# Shaping a minibinder against a Hymenobacter response regulator

A tryptophan offers its broad, flat ring from a helix of our target, a response regulator from Hymenobacter. Nearby lie a tyrosine, a few other hydrophobic side chains and a proline-rich loop. Which side chains should a 77-residue minibinder set against them? All structures and binding outcomes here come from computation, not measurement.

Target sequence: MLPFHVLLIEDACIFQYGLSWQLAAWGFQHVVVASTSQEAVRAAARQRPDLILVSASLKGTPGGLETVRLIQQQYASLIPVLVLQDYRPGGEPQVLPSQLLNYRCLPKPPTVEELQEGVELSIRDLALATVS

Starting binder: QELPSPEDLVRRIVELTVGGKKKKVMMFYPPDAKPEEIDATKAVIRAGRTPLGVKIMDADEDPPEDPAAVLRALRLQ

Substitutions are always in the binder. Each design is compared with the reference, the best design up to that point, which is initially the starting binder.

## The first helix and the N-terminal loop

Q: What would you expect from Asp32Asn/Thr41Val?

A: Expect stronger binding, probably. In the binder's first helix, Thr41 only grazes the target's Ile14, Phe15 and Pro109, whereas Val41 rests against Phe15. Trading a hydroxyl for a methyl plausibly suits that greasy patch, although the pair is untested separately. Loop residue 32 just brushes the target's Cys13 either way. This design becomes the reference.

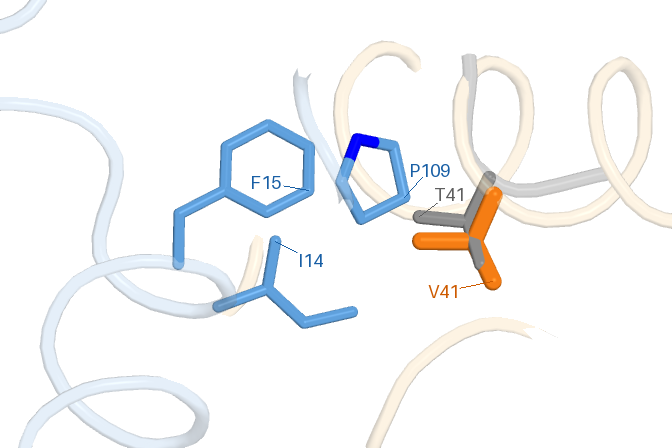
Thr41Val beside Ile14, Phe15 and Pro109, with the old side chain gray, the new one orange and target residues blue. Dashes in these pictures mark polar contacts in a single prediction; the text follows the consensus of the predictions, so the two can differ.

Q: Does Leu3Met/Pro4His weaken or strengthen binding?

A: Neither; predicted binding is steady. In the N-terminal loop, residue 3 moves from the target's Tyr17 to Ser20, while His4 lies against Tyr17 as proline did. Neither substitution is kept.

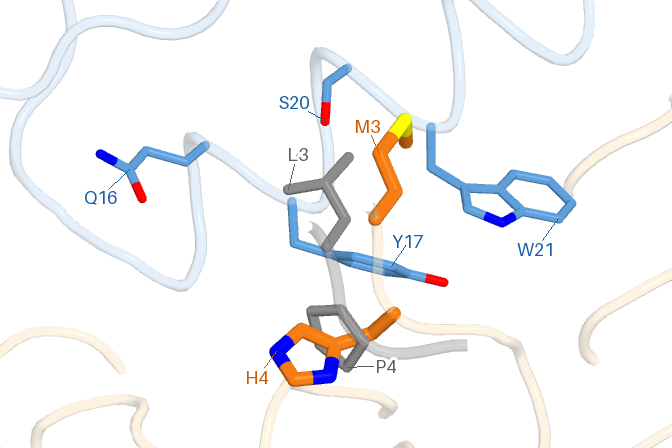
Leu3Met/Pro4His with the target's Gln16, Tyr17, Ser20 and Trp21.

## Position 37 and the loop around position 52

Q: True or false: Glu37Gly/Leu52Ile changes binding very little.

A: False; predicted binding deteriorates sharply, and no reliable complex emerges. Glu37, in the first helix, had hydrogen-bonded to the backbone of the target's Cys13 and Ile14, which glycine has no side chain to do. Leu52 had nestled among the target's Leu19, Gln22 and Val112, with a backbone hydrogen bond to Pro110. Isoleucine branches nearer the backbone and may fit poorly, but either substitution could be responsible.

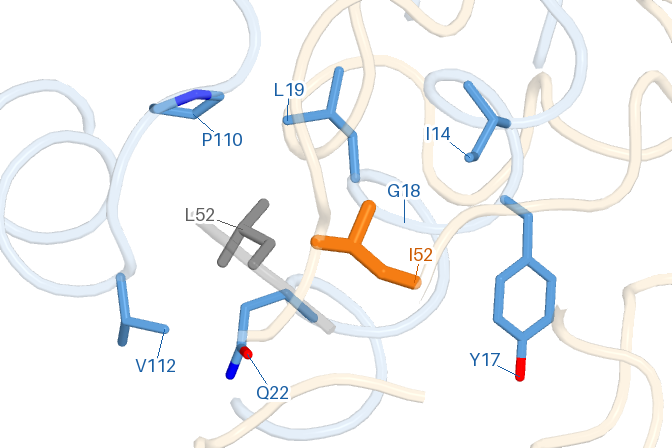
Leu52Ile laid onto the earlier pose, near the target's Leu19, Gln22, Pro110 and Val112.

Q: Is Leu9Gln/Glu37Ala worth pursuing?

A: No, it is predicted to bind far worse, with no dependable pose. Glutamine puts a polar group where loop residue Leu9 met the target's Tyr17, and alanine cannot make Glu37's hydrogen bonds. Both losses may matter.

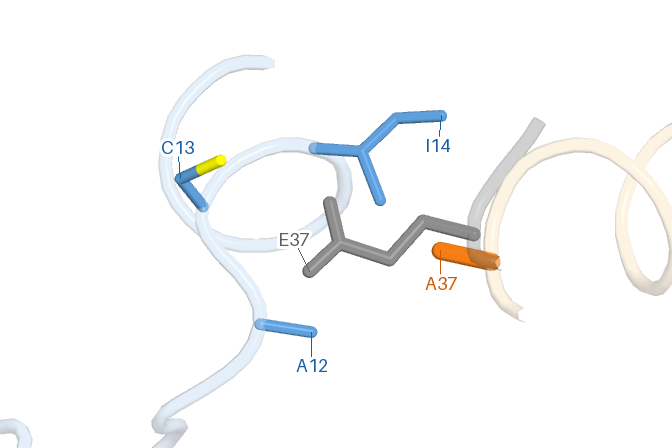
Glu37Ala beside the target's Ala12, Cys13 and Ile14.

Q: Rate Leu52Gly/Leu71Ala: helps, hurts, or neutral?

A: It hurts, by prediction. Gly52 merely skims the target's Gln22 and Val112, giving up leucine's packing and the backbone bond to Pro110. Ala71, in the second helix, actually gains contact with the target's Trp21, so the emptier, more flexible loop is the likelier cause.

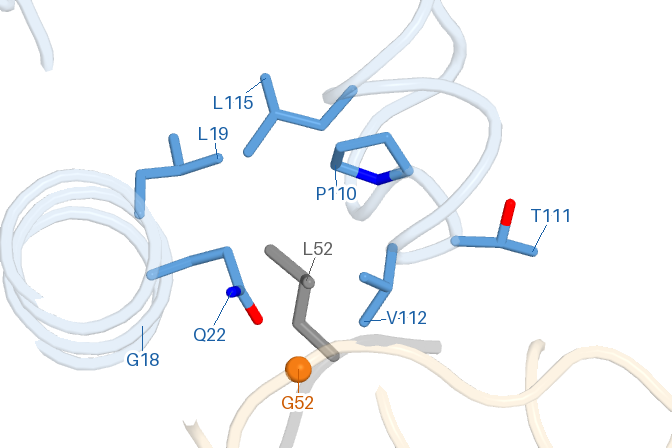
Leu52Gly among the target's Leu19, Gln22, Pro110 and Val112.

Q: Rate Glu37Arg/Val41Arg/Arg49Glu as a modification to the binder.

A: Very harmful, most likely; the modelled complex loses any definite arrangement. Loop residue Arg49 had formed a salt bridge with the target's Glu114, which glutamate would repel. Meanwhile, arginines replace Glu37's hydrogen-bond acceptor and Val41's nonpolar contact with the target's Phe15.

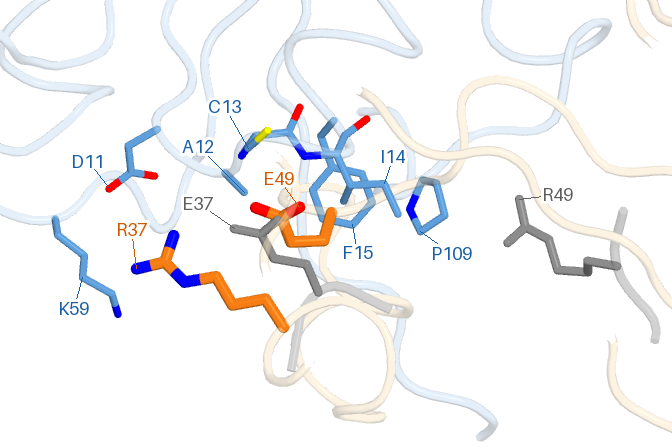
Glu37Arg and Arg49Glu laid onto the earlier pose, with target residues including Ile14, Phe15, Lys59 and Pro109.

## Along the target's proline-rich loop

Q: What would you expect from Gly19Asp/Val44Asn/Thr50Asp?

A: Expect tighter binding, probably. Asn44, in the first helix, keeps valine's contacts with the target's Tyr87 and Pro109. In the loops, residue 50 still only brushes the target's Thr111, and residue 19 has no lasting partner. Arg49 gains a hydrogen bond to Pro109's backbone, which may help, but the substituted residues' own contacts explain little. All three carry forward in the new reference.

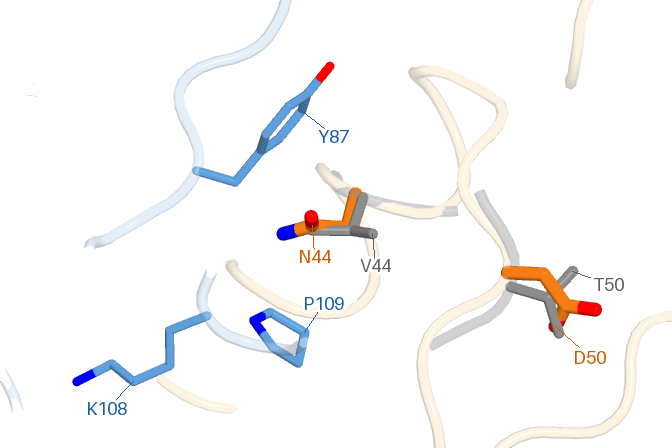
Val44Asn and Thr50Asp with the target's Tyr87, Lys108 and Pro109.

Q: Does Leu3Ser/Asp50Glu/Leu71Tyr weaken or strengthen binding?

A: It weakens predicted binding. Residues 3 and 50 remain marginal, while Tyr71 gains contact with the target's Tyr17 and Trp21. Elsewhere, Asn44 leaves the target's Tyr87 and Leu52 leaves Gly18. These mixed changes offer no clear explanation.

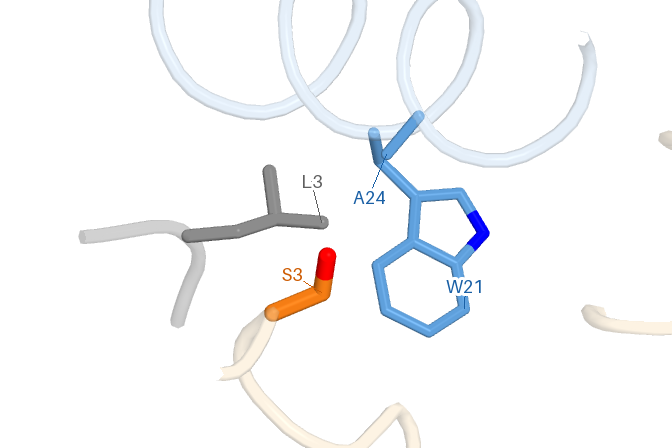
Leu3Ser near the target's Trp21 and Ala24, with the old binder laid onto the new pose.

Q: True or false: Arg49Ala/Leu52Arg changes binding very little.

A: False; computed binding falls steeply, leaving no trustworthy pose. Alanine can make neither Arg49's salt bridge to the target's Glu114 nor its hydrogen bond to Pro109. Arginine at 52 brings a long, charged chain where leucine sat against the target's Gly18 and Pro110, probably a poor match.

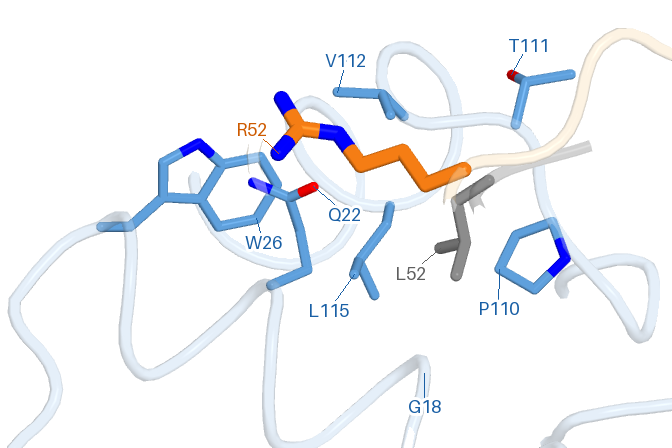
Leu52Arg laid onto the earlier pose, near the target's Gly18, Gln22, Pro110 and Val112.

Q: Is Glu37Asp/Leu52Ala worth pursuing?

A: Yes, it is predicted to bind better. Ala52 keeps the backbone bond to the target's Pro110 and now meets Gln22 and Leu115. Asp37 gives up glutamate's hydrogen bond to the target's Ile14 and lies against Phe15. The binder's Ile38 and Val41 gain contact with Ile14, and its Phe28 with Trp21. Shorter side chains may let the surfaces settle together, though neither earns the credit alone. This design becomes the reference.

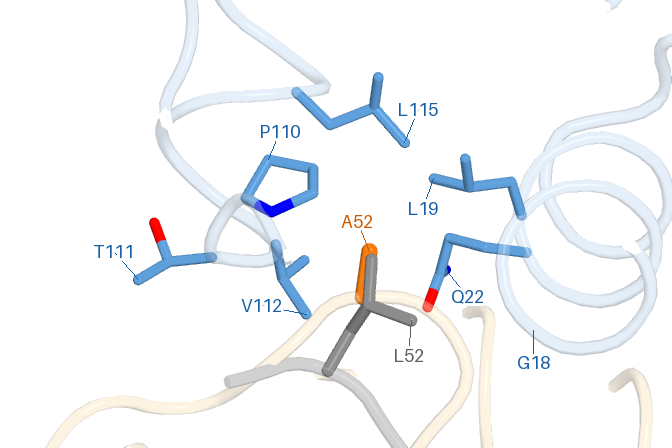
Leu52Ala among the target's Gly18, Gln22, Pro110 and Leu115.

## The binder's two helices

Q: Rate Tyr29Arg/Ala40Tyr/Leu71Tyr: helps, hurts, or neutral?

A: It hurts badly in the prediction, which finds no convincing placement. Loop residue Tyr29 had covered the target's Ile14, first-helix Ala40 had grazed Arg88, and Leu71 now had Trp21, Ala24 and Ala25 as partners. Added charge at the first site or added bulk at the others could spoil the fit.

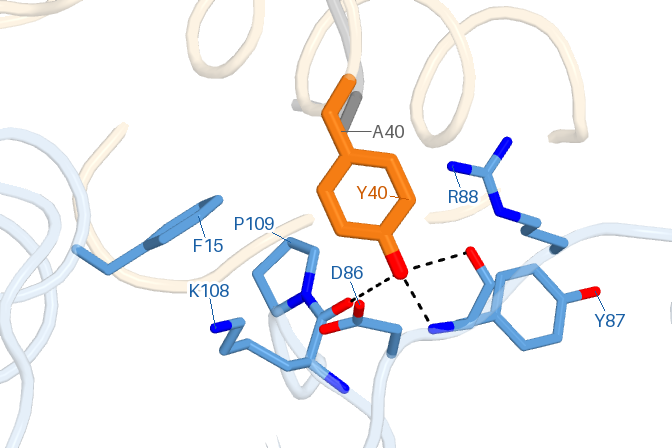
Ala40Tyr near the target's Phe15, Asp86, Tyr87 and Arg88.

Q: Rate Glu7Leu/Leu74Pro as a modification to the binder.

A: Harmful, most likely. Leu7, in the N-terminal loop, finds the target's Trp21, but Pro74 loses leucine's contact with that ring and its backbone hydrogen bond to Gln22. The binder's Leu71 and Arg75 also leave the target's Ala25, suggesting that proline distorts the second helix.

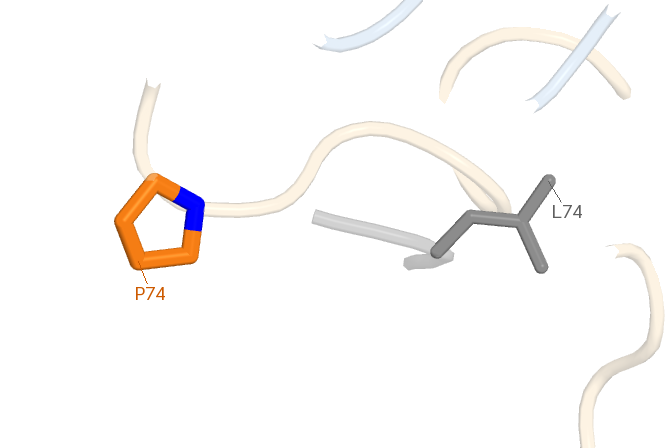
Leu74Pro, with the old binder laid onto the new pose and no target residue close enough to draw.

## Positions 49 to 52 and their neighbors

Q: What would you expect from Arg49Lys/Pro51Leu/Ala52Gly?

A: Expect much weaker binding, with no well-defined pose. Lysine preserves the charge facing the target's Glu114 but lacks arginine's forked hydrogen-bonding group. Pro51 had rested on the target's Pro109, and Ala52 on Gln22 and Leu115. Replacing both probably loosens the loop, so lysine alone cannot be blamed.

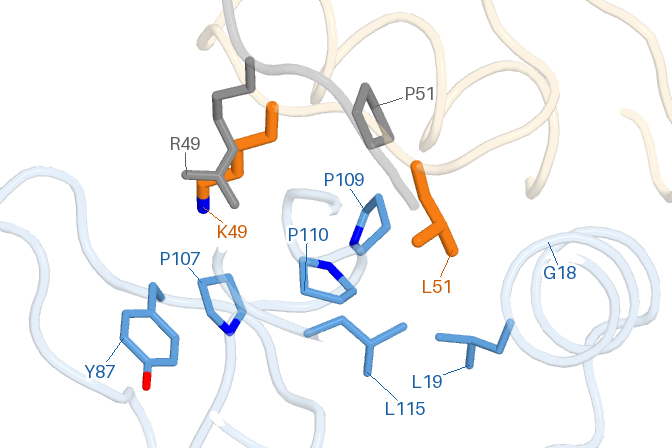
Arg49Lys and Pro51Leu with the target's Tyr87, Pro107, Pro109 and Pro110.

Q: Does Asp37Glu/Ala52Pro weaken or strengthen binding?

A: It greatly weakens predicted binding. Pro52 touches the target's Gly18, Gln22 and Val112, but has no amide hydrogen to donate, and the bond to Pro110 disappears. The binder's Gly53 also loses its bond to Gln22. Glu37 moves from the target's Phe15 back to Ala12 and Ile14; since earlier references tolerate it, proline is the stronger suspect.

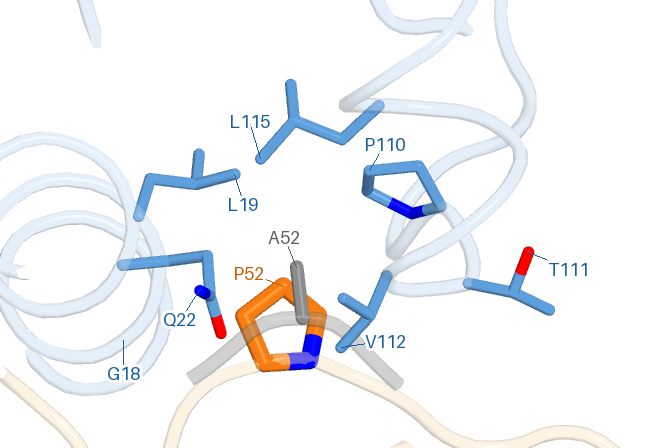
Ala52Pro among the target's Gly18, Gln22, Pro110 and Val112.

Q: True or false: Ala40Trp/Arg49Asp/Leu71Glu changes binding very little.

A: False; modelled binding deteriorates greatly and the binder shifts. Trp40 reaches the target's Phe15 and Asp86, but Asp49 retains only Thr111, losing the bonds to Glu114 and Pro109. Glu71 abandons the target's Trp21, Ala24 and Ala25, a nonpolar surface presumably unsuited to a charge.

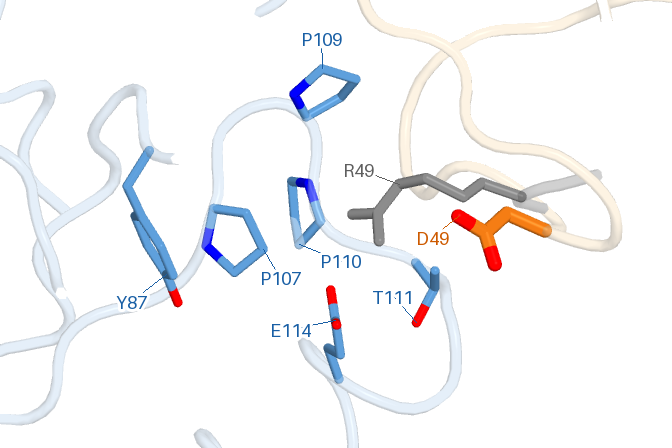
Arg49Asp near the target's Pro109, Thr111 and Glu114.

Q: Is Val41Phe/Ala52Gly worth pursuing?

A: No, it is expected to bind far worse. Phe41 adds the target's Pro109 to valine's partners, Ile14 and Phe15, yet Gly52 loses the Pro110 bond and scarcely reaches Val112. The binder's Phe28 and Ile38 also lose their partners. The larger ring may prop the surfaces apart while glycine slackens the loop.

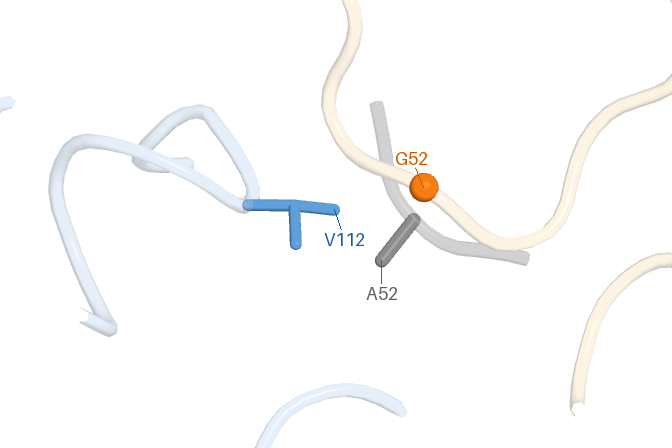
Ala52Gly near the target's Val112, with the old binder laid onto the new pose.

Q: Rate Asn44Ile/Arg49Phe: helps, hurts, or neutral?

A: It hurts severely, by prediction, and no credible complex forms. Isoleucine replaces Asn44 against the target's Pro109, where the similar valine is tolerated earlier. Suspicion therefore falls on Phe49, whose ring cannot reproduce arginine's bonds to the target's Glu114 and Pro109.

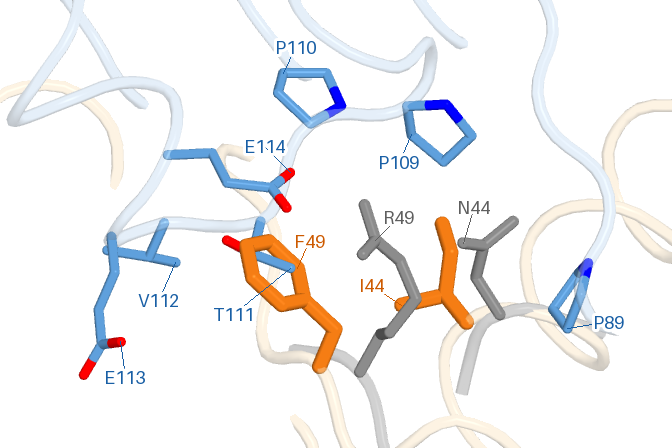
Arg49Phe and Asn44Ile laid onto the earlier pose, near the target's Pro109, Thr111 and Glu114.

## What this target wants

The best design carries Gly19Asp/Asp32Asn/Glu37Asp/Thr41Val/Val44Asn/Thr50Asp/Leu52Ala. It is predicted to bind far better than the starting binder, with a confidently modelled interface.

Final binder: QELPSPEDLVRRIVELTVDGKKKKVMMFYPPNAKPEDIDAVKANIRAGRDPAGVKIMDADEDPPEDPAAVLRALRLQ

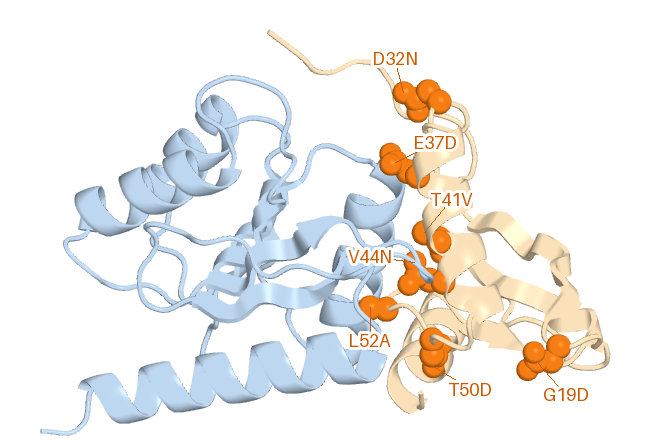
The final complex, with the target pale blue, the binder pale orange and side chains that differ from the start as orange spheres.

The predictions favor a binder loop fastened along the target's Pro109 to Glu114: arginine at 49 for the salt bridge, proline at 51, and alanine at 52, whose backbone bonds to Pro110. Every design replacing Arg49 fares far worse, though always alongside other substitutions.

Around the target's Ile14 and Phe15, they favor the binder's Tyr29, Ile38 and compact Val41, with a short acidic side chain at 37. The target's Trp21 is best served by the binder's nonpolar Phe28, Val70, Leu71 and Leu74.

They disfavor designs with glycine, proline or arginine at 52, large rings at 40, 41 or 71, a charge at 71, or proline in the second helix. On this target, an added contact is a poor guide by itself; the favored designs preserve the loop's hydrogen bonds and fit closely with modest side chains.